The surface of spore protein SP21 from Myxococcota that this minibinder covered was made up of beta strands and their adjoining loops, with hydrophobic side chains interspersed among acidic ones. The 69-residue binder paired a short strand with one of the target's strands and laid its third helix across the neighbouring face.

Target sequence: MSTQTSPQSTPASKTVVHPLVDVLESDSEFLLVADLPGVNKDALGITVNGGQLELEAETETLDYRRSFALGDDVDLDAVEAKLEFGVLEVHLPKRAEAQVRKVPIKG

Starting binder sequence: MDDIDFSNYKYLEGPPAEEADIDFLEEYVRENPEEARRLRKLIEAAREGEPGPAIRLMALKIRARLAAQ

In silico complex, binder last:
């Protein structure tokens, strides 16, 4: 193992930081807005498991981590995320009771 | 054109707006009057002690956009 020339810089893990996140709600969705300066899409992971949304992201020096409990009213299959300029928006659509397929019956 | 508009949302939780965010938006509006019409009411409400979360989010998105050039 030739550690004298290369991996001398990695004995310490990155600093773990809780990113600033705003939680908003509209009639149709919840919206999470996370401040992730320095994060590229390739270094961003968002997973939904068991009613939890887990956010993991990293830069050269920081490891962002945050988890959110999602309510039963969130449509987990419709979650979408957008990262622009270090600002992450996670769109959490509400379950569509409004996808009502009731057909009027004329009598 | 990217609309920075949280008017259909209500704030549930997050950090409060800071004075620096209000100051930043006031300067941005001064320097960018053609974009100011959407922001001016928000800034006025924040100066009167009304909700700060929209101010913080607006400042965040504008700063991020400017940093990307």
């Amino acid at each position: 193992m030739s550690t004298q020339t290369s991996p001398q810089s990695t004995p310490a893990s990155k600093t773990v930081v809780h990113p600033l996140v705003d939680v908003l709600e509209s009639d149709s969705e919840f919206l999470l807005v996370a401040d992730l300066p320095g994060v590229n899409k390739d270094a961003l992971g968002i997973t939904v498991n068991g009613g939890q949304l887990e956010l993991e992201a990293e830069t050269e020096t920081l490891d962002y981590r945050r988890s959110f409990a999602l309510g039963d009213d969130v449509d987990l299959d419709a979650v979408e995320a957008k990262l622009e300029f270090g600002v992450l928006e996670v769109h959490l659509p509400k379950r569509a009771e409004a996808q009502v397929r009731k057909v009027p019956i004329k009598g | 054109m990217d609309d920075i508009d949280f008017s259909n949302y209500k704030y549930l939780e997050g950090p409060p707006a800071e004075e620096a965010d209000i100051d930043f938006l006031e300067e941005y509006v001064r320097e960018n009057p053609e974009e100011a019409r959407r922001l001016r009411k928000l800034i006025e409400a924040a100066r009167e002690g009304e909700p700060g979360p929209a101010i913080r989010l607006m400042a965040l998105k504008i700063r991020a956009r400017l940093a990307a050039q």

Every structure and every change in binding described here was predicted by computation, and none was measured. Each round compared one mutation in the binder with the baseline, the best design up to that point.

In the first round, alanine in place of Pro51 was predicted to favor complex formation strongly, and this variant became the baseline. The proline, in the loop before the third helix, had made no lasting contact. Alanine has the backbone NH that proline lacks, and its backbone hydrogen-bonded to the target's Asp22. The binder's Pro53 also settled against target Leu20, Val21 and Asp22. These gains apparently outweighed the losses, which included a salt bridge from binder Arg56 to Asp22.

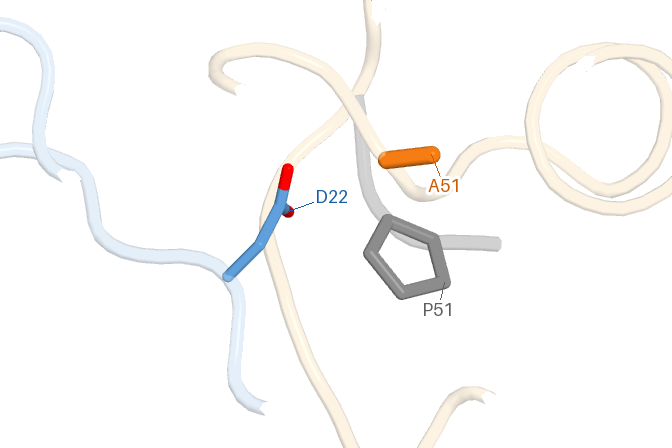
Alanine in place of Pro51 near target Asp22, with the old binder laid onto the new pose, the old side chain gray, the new one orange and the target blue. Throughout, dashed lines are the polar contacts of just the one model drawn; only those that persist from model to model count as bonds in the text.

Arginine in place of Lys10 rendered the binder neither more nor less potent in the prediction. Both cationic strand residues made the same backbone pairing and salt bridge with the target's Glu25. Lysine stayed.

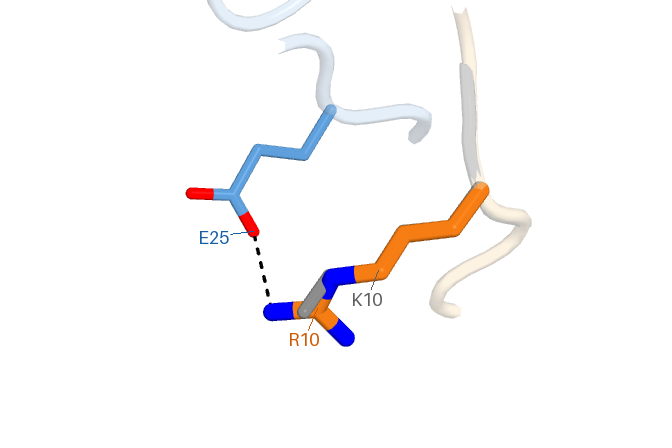
Arginine in place of Lys10, beside target Glu25.

The change to lysine in place of Pro53 hurt predicted binding. Near the start of the third helix, the proline had rested against the target's Leu20 to Asp22 and Val33 to Asp35. Lysine gained a salt bridge to Asp35 and a backbone hydrogen bond to Asp22, but let go of Val21 and Ala34, while binder Ala51 lost its bond to Asp22. The ring's compact fit was probably worth more than the added charge.

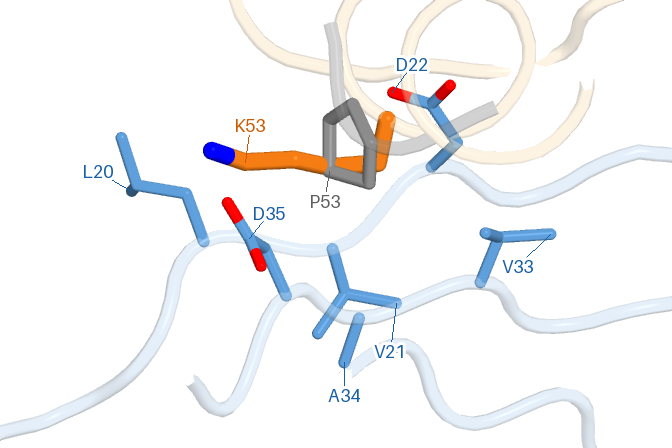
Lysine in place of Pro53, with target Leu20 to Asp22 and Val33 to Asp35.

With alanine in place of Leu57, computed affinity went down sharply. The leucine had extended from the third helix to the target's Val87 and Glu89, whereas alanine's methyl group reached only Val87. Binder Lys61 also lost its salt bridge to target Glu84, suggesting that the leucine helped seat the helix.

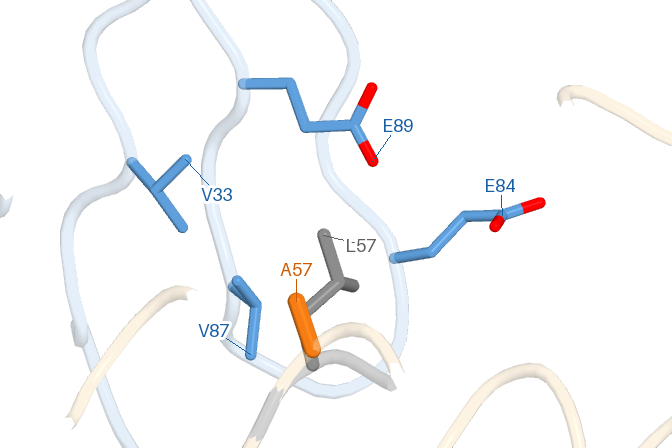
Alanine in place of Leu57, with target Val33, Glu84, Val87 and Glu89.

Given histidine in place of Pro15, the binder was expected to bind more weakly. This loop proline had touched the target's Leu20. Histidine kept that contact and added hydrogen bonds with target Val21 and Asp22, but binder Ala51 lost its bond to Asp22 and Pro53 parted from Val21. The new contacts seem to have displaced better ones.

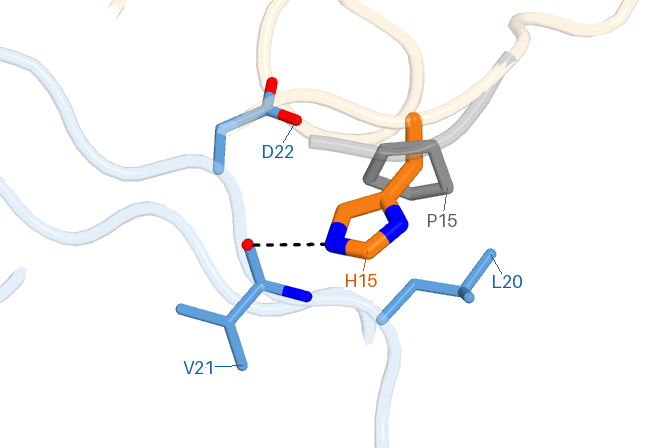
Histidine in place of Pro15, with target Leu20, Val21 and Asp22.

Valine in place of Ala64 likely disfavored complex formation, as modelled. Both residues lay against the target's Phe85, so the contacts did not explain the decline. Valine's branching close to the backbone may have suited the third helix less well.

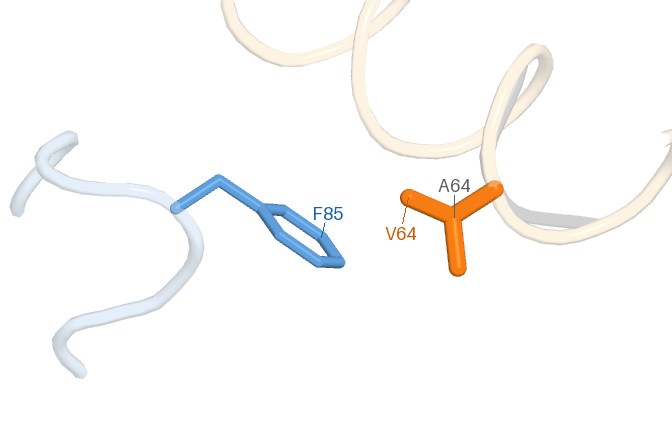
Valine in place of Ala64, beside target Phe85.

Aspartate in place of Gly52 rendered the binder far less potent in the prediction. At the head of the third helix, the glycine backbone had hydrogen-bonded to the target's Asp22, whereas aspartate held no stable contact. Binder Ala51 lost its bond too, Pro53 left target Leu20 and Val21, and binder Arg56 returned to Asp22, much as in the starting pose. Crowding or repulsion between the carboxylates could have pushed this turn away.

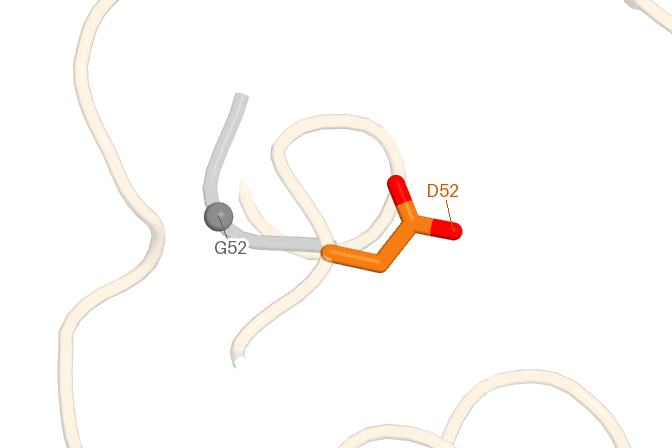
Aspartate in place of Gly52, with the old binder laid onto the new pose.

The change to valine in place of Leu57 hurt modelled binding badly. Like alanine, valine touched the target's Val87 but fell short of Glu89, and here the bond from binder Ala51 to target Asp22 also disappeared. Hydrophobicity without leucine's reach appeared insufficient.

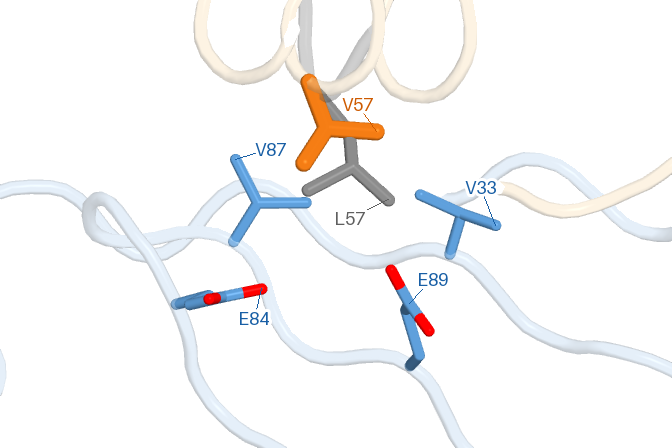
Valine in place of Leu57, with target Val33, Glu84, Val87 and Glu89.

With lysine in place of Leu12, predicted affinity held steady. This strand position kept its backbone pairing with the target's Val23, while trading contact with target Phe30 for contact with Leu24 and a salt bridge to Glu25. The exchange seemed even, and leucine stayed.

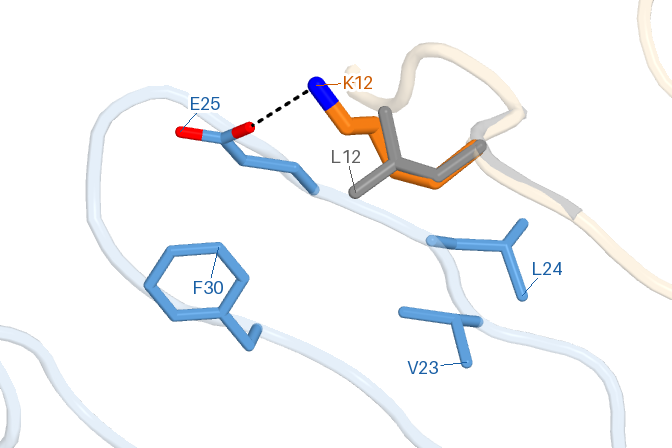
Lysine in place of Leu12, with target Val23, Leu24, Glu25 and Phe30.

Given valine in place of Leu25, the binder was predicted to bind more strongly, and the mutation joined the baseline. Neither residue, in the first helix, kept in touch with the target. Binder Pro15 gained contact with target Asp22, hinting at an indirect adjustment, but the contacts offered no firm explanation.

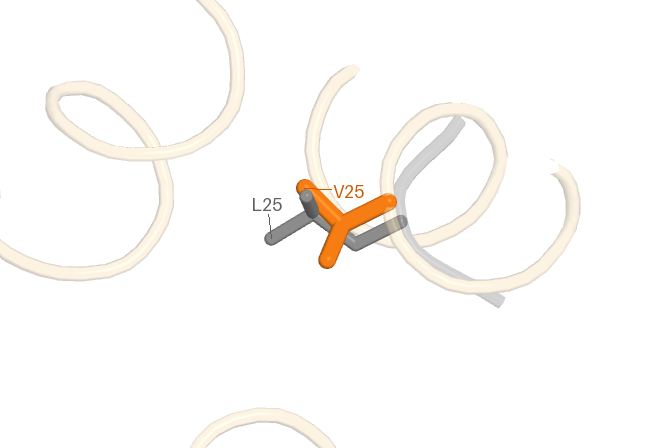
Valine in place of Leu25 in the binder.

Lysine in place of Pro15 was computed to disfavor complex formation. It still touched the target's Leu20 and Val21, but exchanged proline's packing against Asp22 for a backbone hydrogen bond. As with histidine, binder Ala51 lost its own bond to that aspartate.

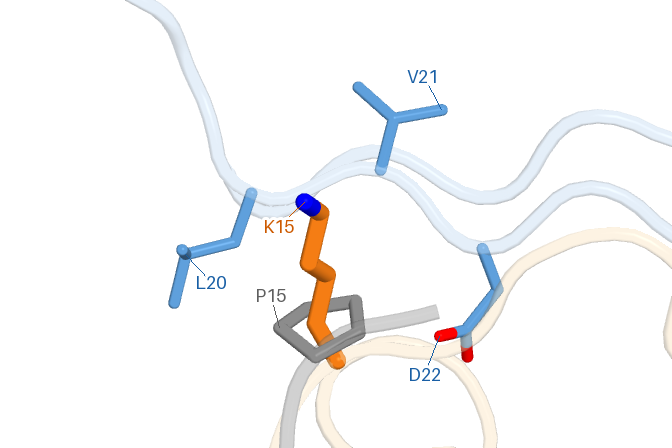
Lysine in place of Pro15, with target Leu20, Val21 and Asp22.

Isoleucine in place of Pro15 rendered the modelled binder much less potent. Its contacts matched those of lysine, leaving the larger penalty unexplained. Histidine, lysine and isoleucine each introduced a backbone NH, which may have competed with binder Ala51 for the target's Asp22 as proline could not.

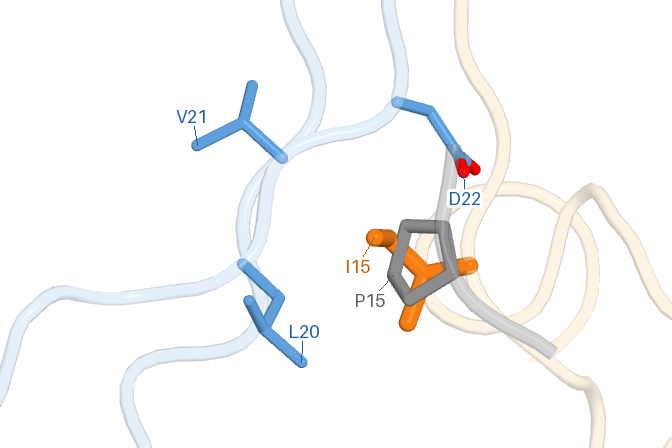
Isoleucine in place of Pro15, with target Leu20, Val21 and Asp22.

The change to isoleucine in place of Glu13 was neutral for predicted binding and was not kept. Both residues lay against the target's Val23 and paired with its backbone, a strand interaction that seemed indifferent to the lost charge.

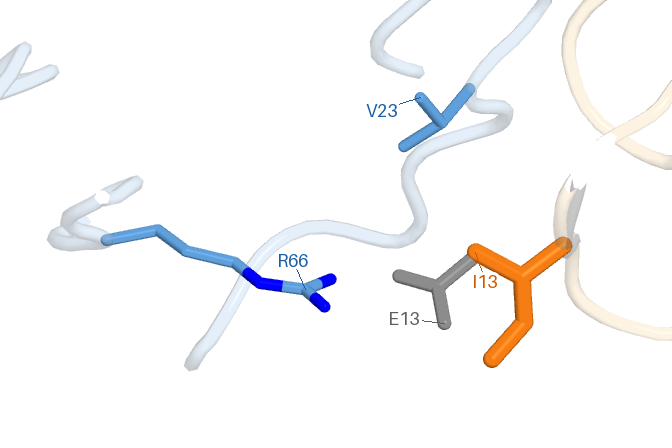
Isoleucine in place of Glu13, with target Val23 and Arg66.

With threonine in place of Lys10, computed affinity held steady, and the baseline stood. The salt bridge and packing with the target's Glu25 vanished while the backbone pairing survived, suggesting that the main chain did most of the work here.

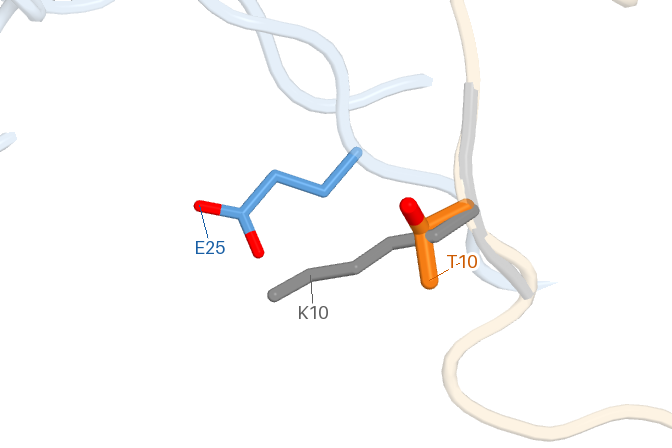
Threonine in place of Lys10, beside target Glu25.

Given phenylalanine in place of Tyr9, the binder was expected to bind about as strongly as before. The ring of this loop residue still covered the target's Leu24 to Ser26, Glu29 and Leu31, so the hydroxyl's lost hydrogen bond to Glu29 appeared dispensable. Tyrosine stayed.

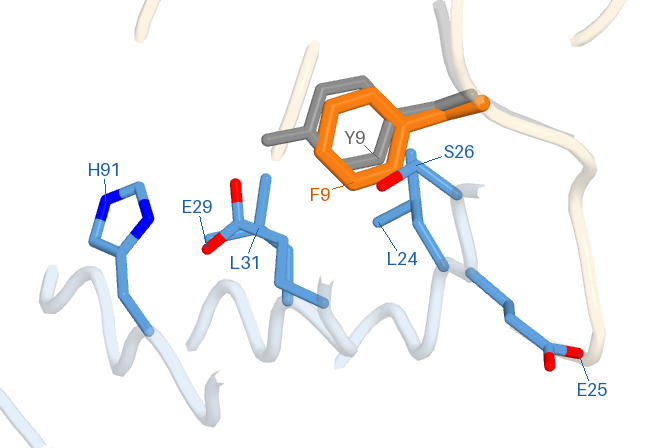
Phenylalanine in place of Tyr9, with target Leu24 to Ser26, Glu29 and Leu31.

Phenylalanine in place of Tyr11 was predicted to favor complex formation and was carried into the baseline. Either ring leaned from the binder's strand onto the target's Leu24. No contact was gained, and binder Pro15 ceased to touch target Asp22, so the cause was uncertain. Removing a hydroxyl with no steady partner on the target may have made the ring cheaper to bury.

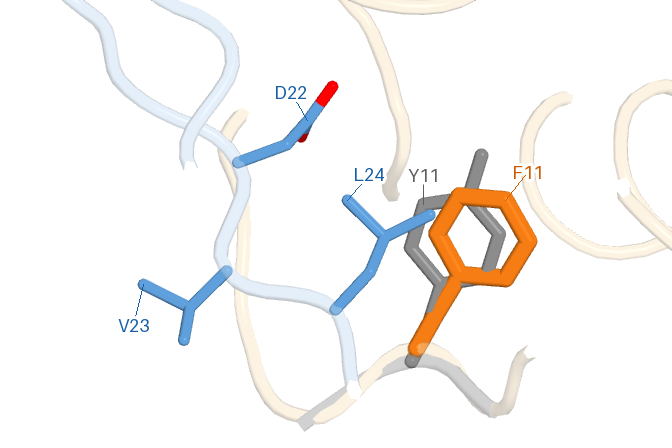
Phenylalanine in place of Tyr11, with target Asp22, Val23 and Leu24.

Glutamine in place of Lys61 left predicted potency about the same and was not adopted. This third-helix position gave up salt bridges to the target's Glu84 and Glu89, but hydrogen-bonded to Glu84 and still touched Phe85. Relief from the like charge of target Lys82 may have balanced the loss.

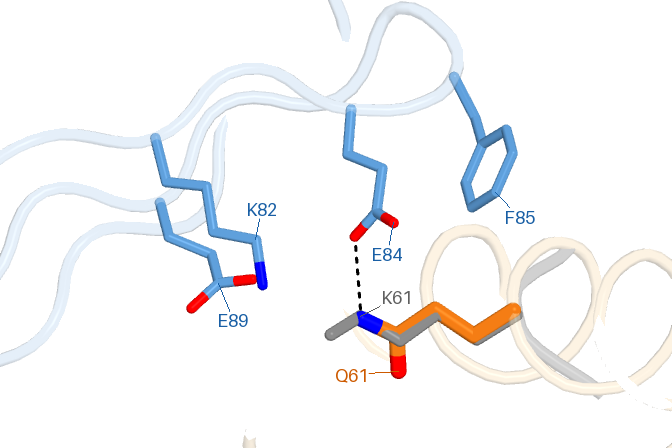
Glutamine in place of Lys61, with target Lys82, Glu84, Phe85 and Glu89.

Lysine in place of Leu12, now tried on the baseline carrying Val25 and Phe11, was again neutral for computed binding. Contact with the target's Phe30 once more gave way to contact with Leu24 and a salt bridge to Glu25, with the backbone pairing intact. Leucine stayed.

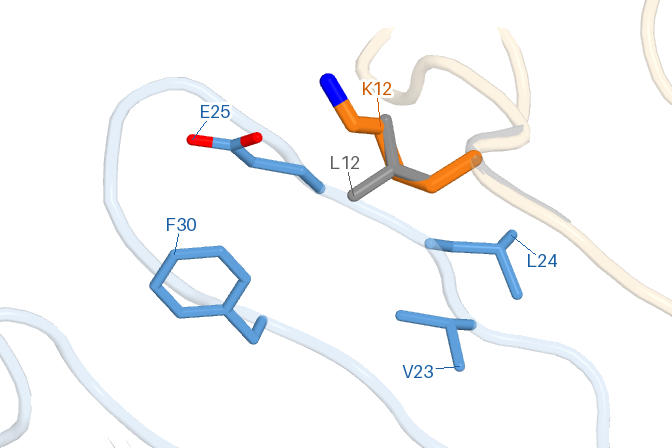
Lysine in place of Leu12, beside target Val23, Leu24, Glu25 and Phe30.

The best design in the series combined alanine in place of Pro51, valine in place of Leu25 and phenylalanine in place of Tyr11. It was predicted to bind far better than the start, through a confidently modelled interface.

Final binder sequence: MDDIDFSNYKFLEGPPAEEADIDFVEEYVRENPEEARRLRKLIEAAREGEAGPAIRLMALKIRARLAAQ

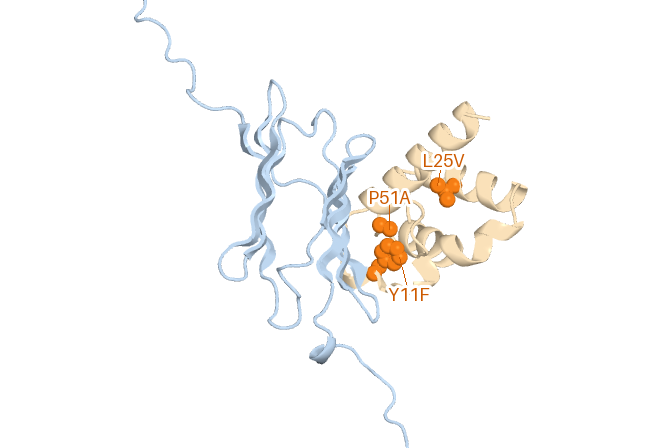
The final complex, with the target pale blue, the binder pale orange and the side chains that differ from the start as orange spheres.

The predictions favored a binder whose strand paired with the target's Val23 and Glu25. Binder positions 10, 12 and 13 made these backbone bonds and tolerated the side chains tried. Aromatic rings at positions 9 and 11 covered target Leu24, with phenylalanine preferred at 11. Away from the interface, valine was preferred to leucine at binder position 25.

They also favored a close backbone approach to the target's Asp22, with alanine at binder position 51, glycine at 52 and proline at both 53 and 15. Along the third helix, they called for leucine at 57 to reach target Val87 and Glu89, a small alanine at 64 against target Phe85, and either lysine or glutamine at 61. The changes to avoid in the binder were shortening Leu57, putting valine at 64, replacing Pro15 and adding charged side chains at 52 or 53, even where a new hydrogen bond or salt bridge came in return.